Designing a nanobody against a DUF2283 domain-containing protein

The site on this DUF2283 domain-containing protein posed a problem of mixed chemistry. Its strands presented aromatic and aliphatic side chains among acids and lysines, so a binder had to cover nonpolar surface while accommodating charged groups that are costly to take out of water. All structures and effects on binding described here were computed, and none was measured.

Target sequence: MTKMRHLKGKGKYDYDYINDILFFKVKDREYVRSIEFSNMVFDIDLEDFIVGMQIFEASKFLHIPKMYLKDIPKWNCNFTIKNGIVEINLFFQVSMRNKIIEKNPIIQQPTELPNSQIFIAVPA

Starting nanobody: QVQLQESGGGLVQAGGSLRLSCTYSGQLLGVNLIGWFRQAPGKERETVATIRLGGSYTQYADAVKGRFTISRDNAKDTVYLEMNSLKPEDTAVYYCASARYDWRRLVVDNWGQGTQVTVSS

Predicted complex (target, then binder):
Amino acid sequence: MTKMRHLKGKGKYDYDYINDILFFKVKDREYVRSIEFSNMVFDIDLEDFIVGMQIFEASKFLHIPKMYLKDIPKWNCNFTIKNGIVEINLFFQVSMRNKIIEKNPIIQQPTELPNSQIFIAVPA
Amino acid sequence: QVQLQESGGGLVQAGGSLRLSCTYSGQLLGVNLIGWFRQAPGKERETVATIRLGGSYTQYADAVKGRFTISRDNAKDTVYLEMNSLKPEDTAVYYCASARYDWRRLVVDNWGQGTQVTVSS
């Protein structure tokens, strides 16, 4: 029986408006390598935990105008790695014209990362 | 360490074209982004274009959008910069580099030797 490793962490995000790149990171963890899928890059630390994510063409991916990505009041990421598959469950809320719009994209892909559960949130 | 070698620089007239090549080798662990940078005399080195090795996503400086194209050939471990409609302002030493993002900041891990591009009036 493979043990499930867990990481829970406080995160931070940043939006590069000019390049339309949305960055998510666990605070106080450094990544040593990355893996790429489609418009996403997953940052991996020395213990093989996913500790960050970069989303390219973020406004197109989310179908949200760039201006609303400057201020994301709530987000979290849940990464579940099990039996050679990573499932990414990204949740965030965007304020558009004084309304909260929720986005919850879910992505799955093969991976060689060990079984783990990673939860990163802002606010924690 | 990643080693990077540029080629294809030279003298060209304004309005002309050049293609730069960057061959990379060595330890590629953690390398997922290659970029072209340039440095004109008396100026700081600046980003020209970047490409992700896995996803083929590209980014360009405003000054070169529509004129320059970055591409890659993973079978040859080579990244190209196709430069069209060249202007005298494009005169610089062009560097290939491996890089990564630290937040929105592009941080270079390894530089190539550089290749001179000179655009005459």
């Amino acid at each position: 029986m493979t043990k499930m490793r867990h990481l829970k962490g406080k995160g931070k995000y940043d939006y590069d408006y000019i390049n339309d790149i949305l960055f998510f990171k666990v605070k106080d963890r450094e990544y040593v390598r990355s893996i790429e899928f489609s418009n996403m890059v997953f940052d991996i630390d020395l213990e093989d935990f996913i500790v960050g994510m970069q989303i390219f063409e973020a406004s197109k991916f989310l179908h949200i105008p760039k201006m609303y990505l400057k201020d994301i009041p709530k987000w979290n990421c849940n990464f579940t790695i099990k039996n050679g598959i990573v499932e990414i469950n990204l949740f965030f809320q965007v304020s558009m014209r004084n309304k909260i719009i929720e986005k919850n994209p879910i992505i799955q892909q093969p991976t060689e990362l060990p079984n783990s559960q990673i939860f990163i949130a802002v606010p924690a | 360490q990643v080693q990077l070698q540029e080629s294809g620089g030279g003298l060209v007239q304004a309005g002309g074209s050049l293609r730069l090549s960057c061959t990379y080798s060595g330890q590629l662990l953690g390398v997922n982004l290659i970029g072209w940078f340039r440095q004109a005399p008396g100026k700081e080195r600046e980003t020209v274009a970047t490409i992700r090795l896995g996803g083929s996503y590209t980014q360009y400086a405003d000054a070169v959008k529509g004129r320059f194209t970055i591409s890659r050939d993973n079978a040859k471990d080579t990244v190209y910069l196709e430069m069209n409609s060249l202007k005298p302002e494009d005169t610089a030493v062009y560097y290939c580099a491996s890089a990564r993002y630290d937040w929105r900041r592009l941080v270079v891990d390894n530089w190539g030797q550089g290749t001179q591009v000179t655009v005459s009036s």

Numbering runs sequentially along each chain, not by an antibody scheme. In the starting model, the nanobody's CDR2 gathered around target Glu36, while CDR3 covered the target's Ile21, Phe23 and Phe56 and reached its Asp14 and Lys25. Each trial edited the best design so far, the incumbent.

Trial 1. The CDR3 edit p.Arg104Trp was expected to reduce affinity. The arginine had formed a salt bridge with target Asp14, hydrogen-bonded to the backbone of target Tyr15, and lain against the target's Asp16 and Phe23. The tryptophan variant could not be placed reliably, probably because an indole cannot replace a positive charge beside these aspartates. The starting design remained the incumbent.

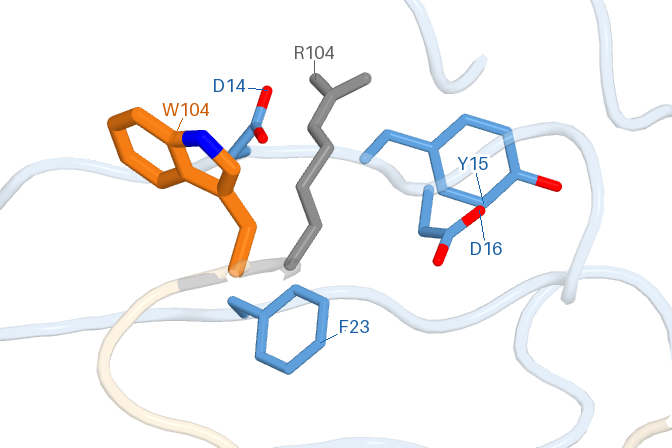
The p.Arg104Trp edit, with the old side chain in gray, the new one in orange, and target Asp14, Tyr15, Asp16 and Phe23 in blue. Here and below, any dashes link polar atoms that lie close in one sampled model; the text goes by what most predictions agree on, which may be fewer bonds.

Trial 2. Together, p.Leu53Glu in CDR2 and p.Arg100Phe in CDR3 were expected to reduce affinity, and neither was kept. Binder Leu53 had only grazed target Glu36, as binder Arg100 had target Tyr31, yet the variant had no dependable binding geometry. A new acid near Glu36 may have been repelled, but the two effects could not be separated.

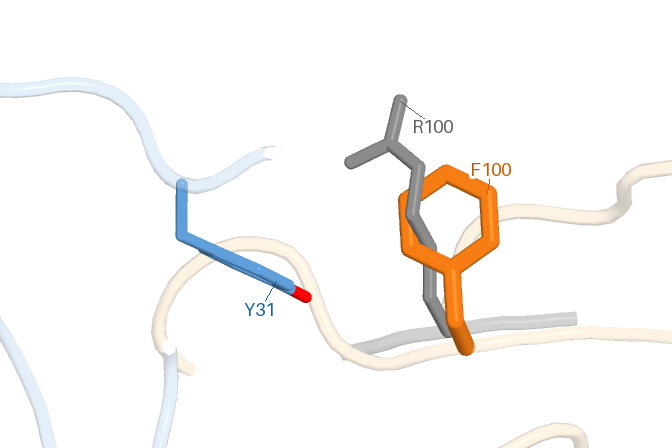
The p.Arg100Phe edit beside target Tyr31.

Trial 3. With p.Trp103Gln in CDR3, the expectation was enhanced affinity, and the variant became the incumbent. Tryptophan had spread across the target's Lys12, Tyr13, Asp14, Phe23 and Lys25, whereas glutamine touched only the charged members of that group. Binder Tyr57 also lost its packing against target Ser38 and Asn39. Lost contacts hardly explain a gain, but a smaller, polar side chain may have suited this charged patch better.

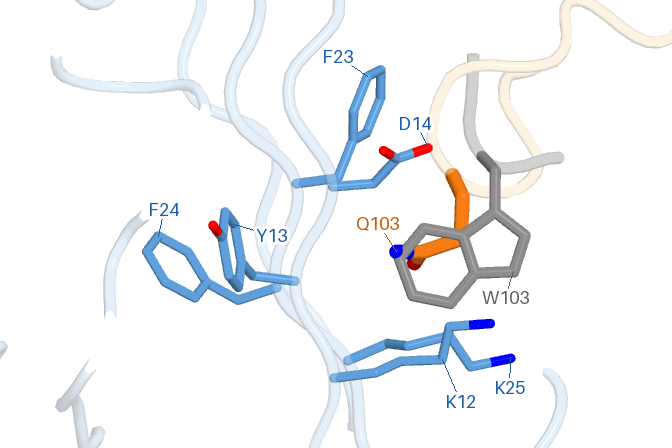
The p.Trp103Gln edit among target Lys12, Tyr13, Asp14, Phe23, Phe24 and Lys25.

Trial 4. Farther along CDR3, p.Asp109Tyr was expected to leave affinity essentially unchanged. Neither side chain made a lasting contact with the target, which plausibly explained the indifference to both charge and size. The incumbent kept its aspartate.

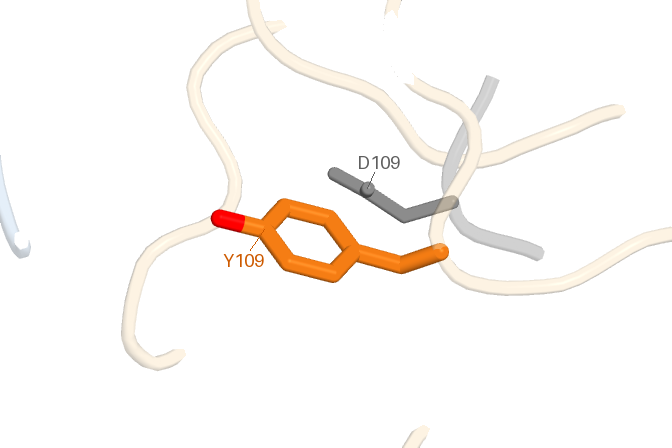
The p.Asp109Tyr edit, with no target residue near enough to draw.

Trial 5. In CDR2, p.Gly54Asp was expected to reduce affinity and was set aside. The glycine backbone had hydrogen-bonded to target Glu36, and the variant yielded no trustworthy complex. Aspartate may have brought like charges together, or restricted a backbone that needed glycine's freedom.

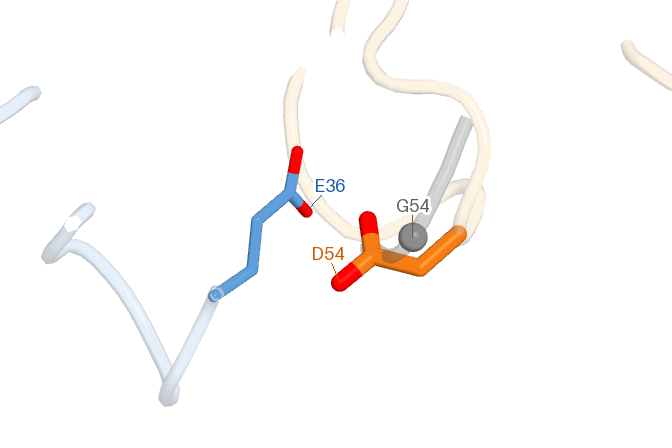
The p.Gly54Asp variant laid onto the earlier design's pose, beside target Glu36.

Trial 6. The CDR2 pair p.Arg52Val and p.Tyr57Gln was expected to reduce affinity sharply. In the incumbent, Arg52 had packed against target Glu36 and Phe56, with a salt bridge to the former and a hydrogen bond to the backbone of target Ser38. Binder Tyr57 had also rested on Phe56 and bonded to the backbone of target Asn19. No convincing pose survived, perhaps because shortening both side chains uncovered Phe56 while removing polar links. Both edits were dropped.

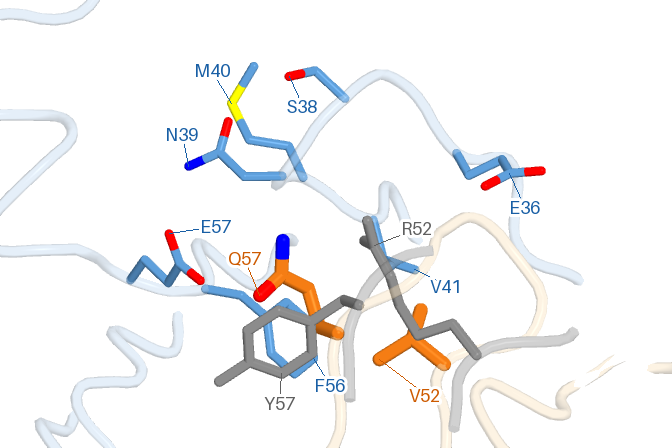
The p.Arg52Val and p.Tyr57Gln edits, with target residues including Glu36, Ser38 and Phe56.

Trial 7. On its own, p.Tyr101Glu in CDR3 was expected to reduce affinity greatly, so the incumbent stood. The tyrosine had covered target Ile21, Phe23 and Phe56 while its backbone hydrogen-bonded to target Tyr31. The variant's placement was uncertain, but the likely cost was exchanging an aromatic ring for a carboxylate over a hydrophobic patch.

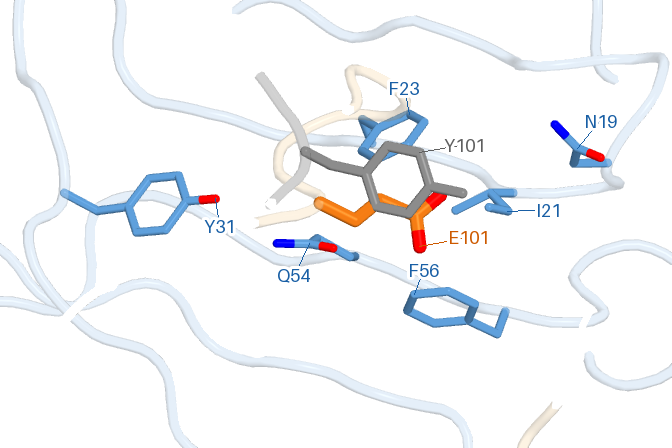
The p.Tyr101Glu variant laid onto the earlier design's pose, with target residues including Ile21, Phe23, Tyr31 and Phe56.

Trial 8. The neighbouring CDR3 edit, p.Asp102Gln, was expected to make little difference to affinity. The aspartate had sat near the like charge of target Glu30, and glutamine made a hydrogen bond to that residue instead. The contacts did not explain why this apparently favourable exchange brought no gain, and it was not carried forward.

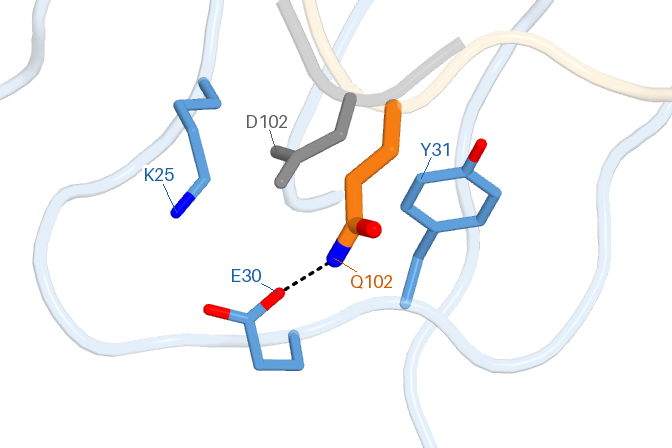
The p.Asp102Gln edit near target Lys25, Glu30 and Tyr31.

Trial 9. Combining p.Gly54Arg and p.Gly55Ile in CDR2 was expected to reduce affinity severely. Both glycines had offered backbone hydrogen bonds to target Glu36, and without them the nanobody had no well-defined pose. Since variants with either charge at binder position 54 had now fared poorly, limited room or backbone strain seemed likelier than charge alone, although the isoleucine could have been responsible here. The glycines stayed.

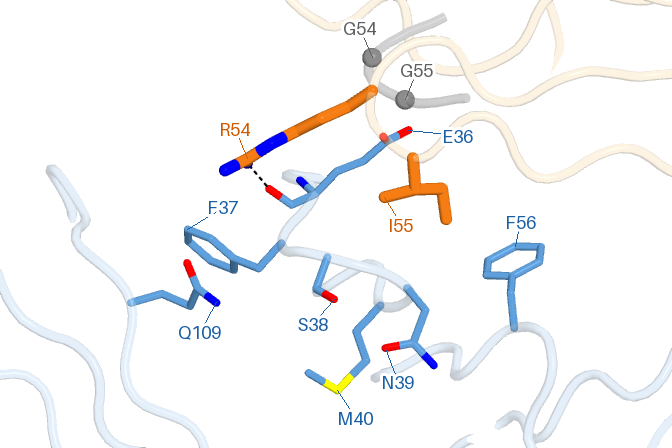
The p.Gly54Arg and p.Gly55Ile edits, with target residues including Glu36, Phe37, Ser38 and Asn39.

Trial 10. In CDR1, p.Asn32Pro was expected to enhance affinity greatly, giving a new incumbent. Asparagine had merely brushed the target's Ser34, Glu36, Val41 and Gln54, whereas proline settled against Ser34. Nearby, the backbone of binder Gly30 gained hydrogen bonds to target Tyr31 and to the backbone of Ser34, and binder Tyr101 gained packing against Gln54. Proline's constrained ring may have held CDR1 in a shape that matched the target strand. The gain came despite the loss of backbone hydrogen bonds from binder Gly54 to target Glu36 and binder Tyr101 to target Tyr31, and of binder Gln103's contact with target Asp14.

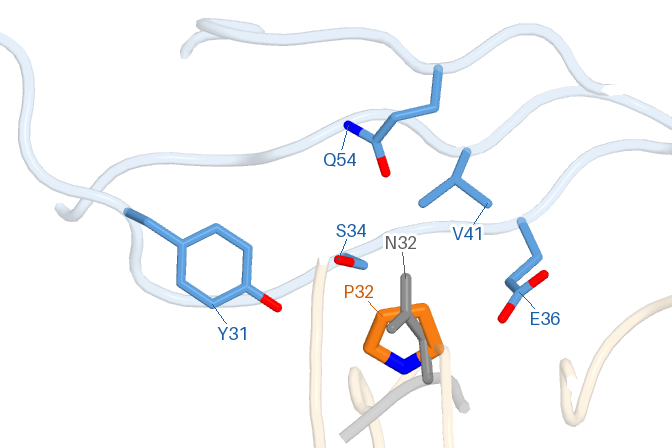
The p.Asn32Pro edit among target Tyr31, Ser34, Glu36, Val41 and Gln54.

Trial 11. Made together, p.Arg52Met in CDR2 and p.Tyr101Thr in CDR3 were expected to reduce affinity substantially and were discarded. Methionine lay against target Glu36 and Phe56 without arginine's polar bonds. Threonine still touched target Phe23 and hydrogen-bonded to target Gln54, but no longer reached the target's Ile21 or Phe56. The pose shifted, and the binder's Gly54 and Gly55 gained bonds to Glu36, while its Gly30 lost target Tyr31 and its Asp102 lost a salt bridge to target Lys25. A cost from removing the aromatic ring would agree with trial 7, though neither edit was isolated.

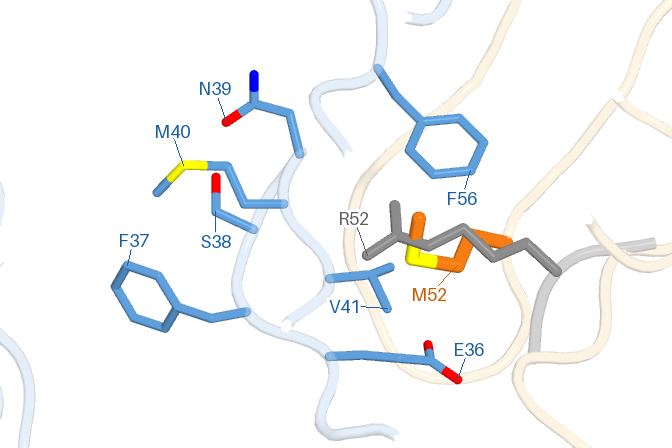
The p.Arg52Met edit, with target residues including Glu36, Ser38, Val41 and Phe56.

Trial 12. The CDR2 pair p.Arg52Leu and p.Gln59Leu was expected to enhance affinity, and both edits entered the incumbent. Binder Leu52 gave up the salt bridge to target Glu36 and the bond to target Ser38, packing instead against Glu36 and target Phe56. Binder Leu59 rested on target Asn19, which glutamine had scarcely reached. Binder Gly54 regained its bond to Glu36, and binder Tyr57 moved from target Ile21 to target Glu57. The salt bridge was therefore dispensable in this setting, perhaps because nonpolar packing and backbone bonding compensated, but the credit belonged to the pair.

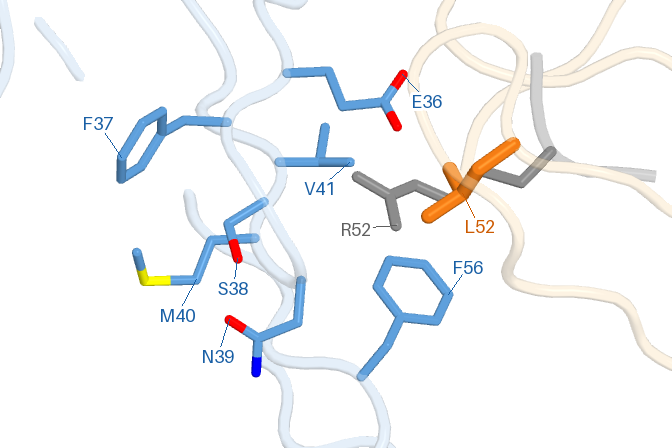
The p.Arg52Leu edit, with target residues including Glu36, Ser38, Val41 and Phe56.

Trial 13. At the same positions, p.Leu52Phe and p.Leu59Trp were expected to reduce affinity sharply. Phenylalanine added target Asn39 and Val41 to leucine's contacts, while tryptophan made only glancing contact with target Asn19. Binder Arg100 gained a hydrogen bond to target Tyr31, but the binder's Gly30, Tyr101 and Asp102 lost their respective links to target Tyr31, Gln54 and Lys25. Extra bulk in CDR2 may have disturbed the seating of the other loops. The leucines were retained.

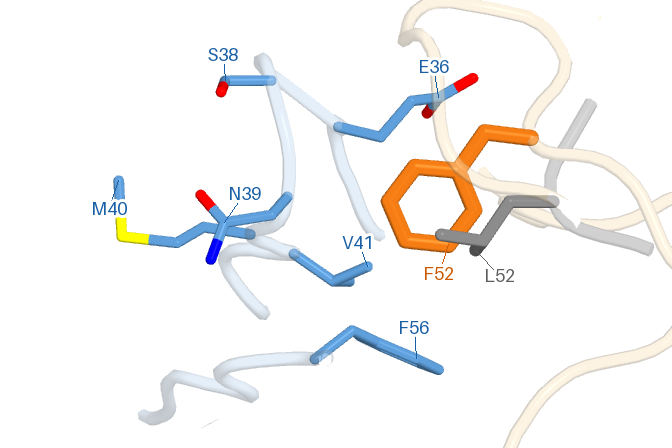
The p.Leu52Phe edit, with target residues including Glu36, Asn39, Val41 and Phe56.

Trial 14. For p.Leu52Gly in CDR2 with p.Tyr101Pro in CDR3, the expectation was greatly reduced affinity, and the incumbent held. The leucine had touched target Glu36 and Phe56, and the tyrosine target Ile21, Phe23, Gln54 and Phe56. No reliable arrangement emerged for the variant. It presumably left much of the hydrophobic patch uncovered, and proline may also have distorted CDR3.

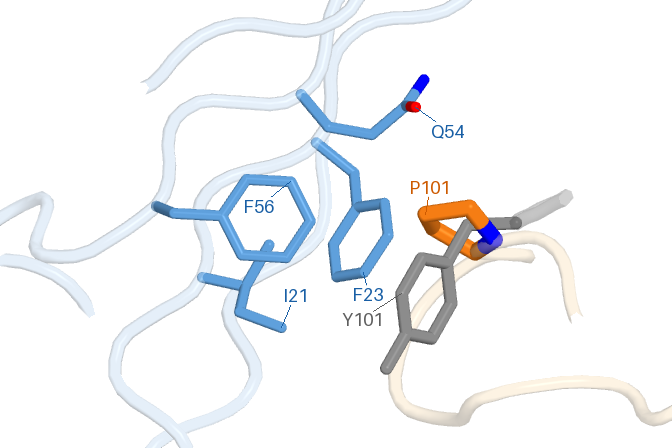
The p.Tyr101Pro edit near target Ile21, Phe23, Gln54 and Phe56.

Trial 15. Restoring starting residues with p.Pro32Asn in CDR1 and p.Gln103Trp in CDR3 was expected to reduce affinity greatly. Asparagine kept proline's contact with target Val41 but not target Ser34. Binder Gly30 lost its bonds to target Tyr31 and Ser34, and binder Asp102 its salt bridge to target Lys25. Tryptophan reached beyond the target's Lys12 and Lys25 to its Tyr13, Asp14, Phe23 and Phe24, and CDR3 gained hydrogen bonds to Tyr31, apparently without compensating. The result agreed with trials 3 and 10, and neither reversal was kept.

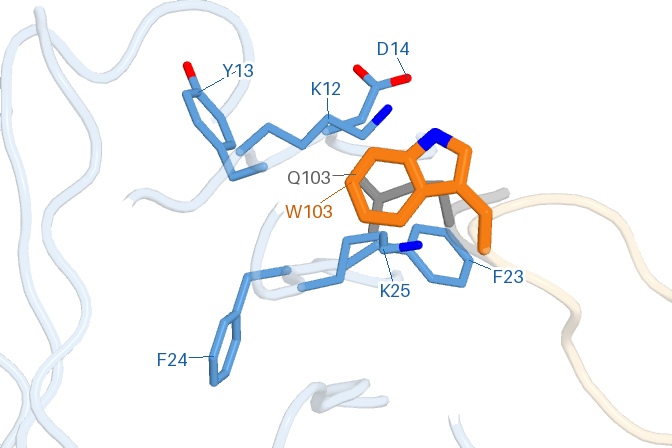
The p.Gln103Trp edit among target Lys12, Tyr13, Asp14, Phe23, Phe24 and Lys25.

The best design overall came from trial 12 and carried p.Asn32Pro, p.Arg52Leu, p.Gln59Leu and p.Trp103Gln. Its interface was modelled with confidence, and these edits together were expected to enhance affinity greatly over the start.

Final nanobody: QVQLQESGGGLVQAGGSLRLSCTYSGQLLGVPLIGWFRQAPGKERETVATILLGGSYTLYADAVKGRFTISRDNAKDTVYLEMNSLKPEDTAVYYCASARYDQRRLVVDNWGQGTQVTVSS

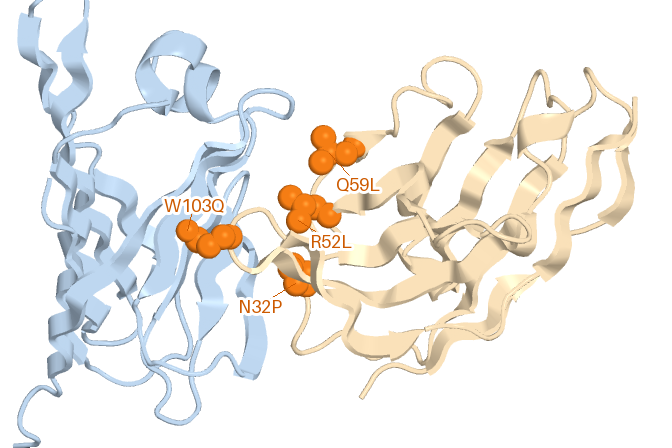
The whole final complex, with the target in pale blue, the binder in pale orange, and side chains that differ from the start as orange spheres.

For this target, the predictions favoured an aromatic residue at binder position 101, here tyrosine, over the target's Ile21, Phe23 and Phe56, and a positive Arg104 beside target Asp14. In CDR1 they favoured Pro32, with the Gly30 backbone bonded to target Tyr31 and Ser34. In CDR2 they favoured glycines at 54 and 55, offering their backbones to target Glu36, and medium-sized aliphatic side chains at 52 and 59, although these leucines were tested only together. At binder position 103, near the target's lysines, glutamine was preferred to tryptophan despite covering less surface. The predictions argued against charging or shrinking binder residue 101, replacing the CDR2 glycines, giving up Arg104 for an aromatic, or placing large rings at both 52 and 59.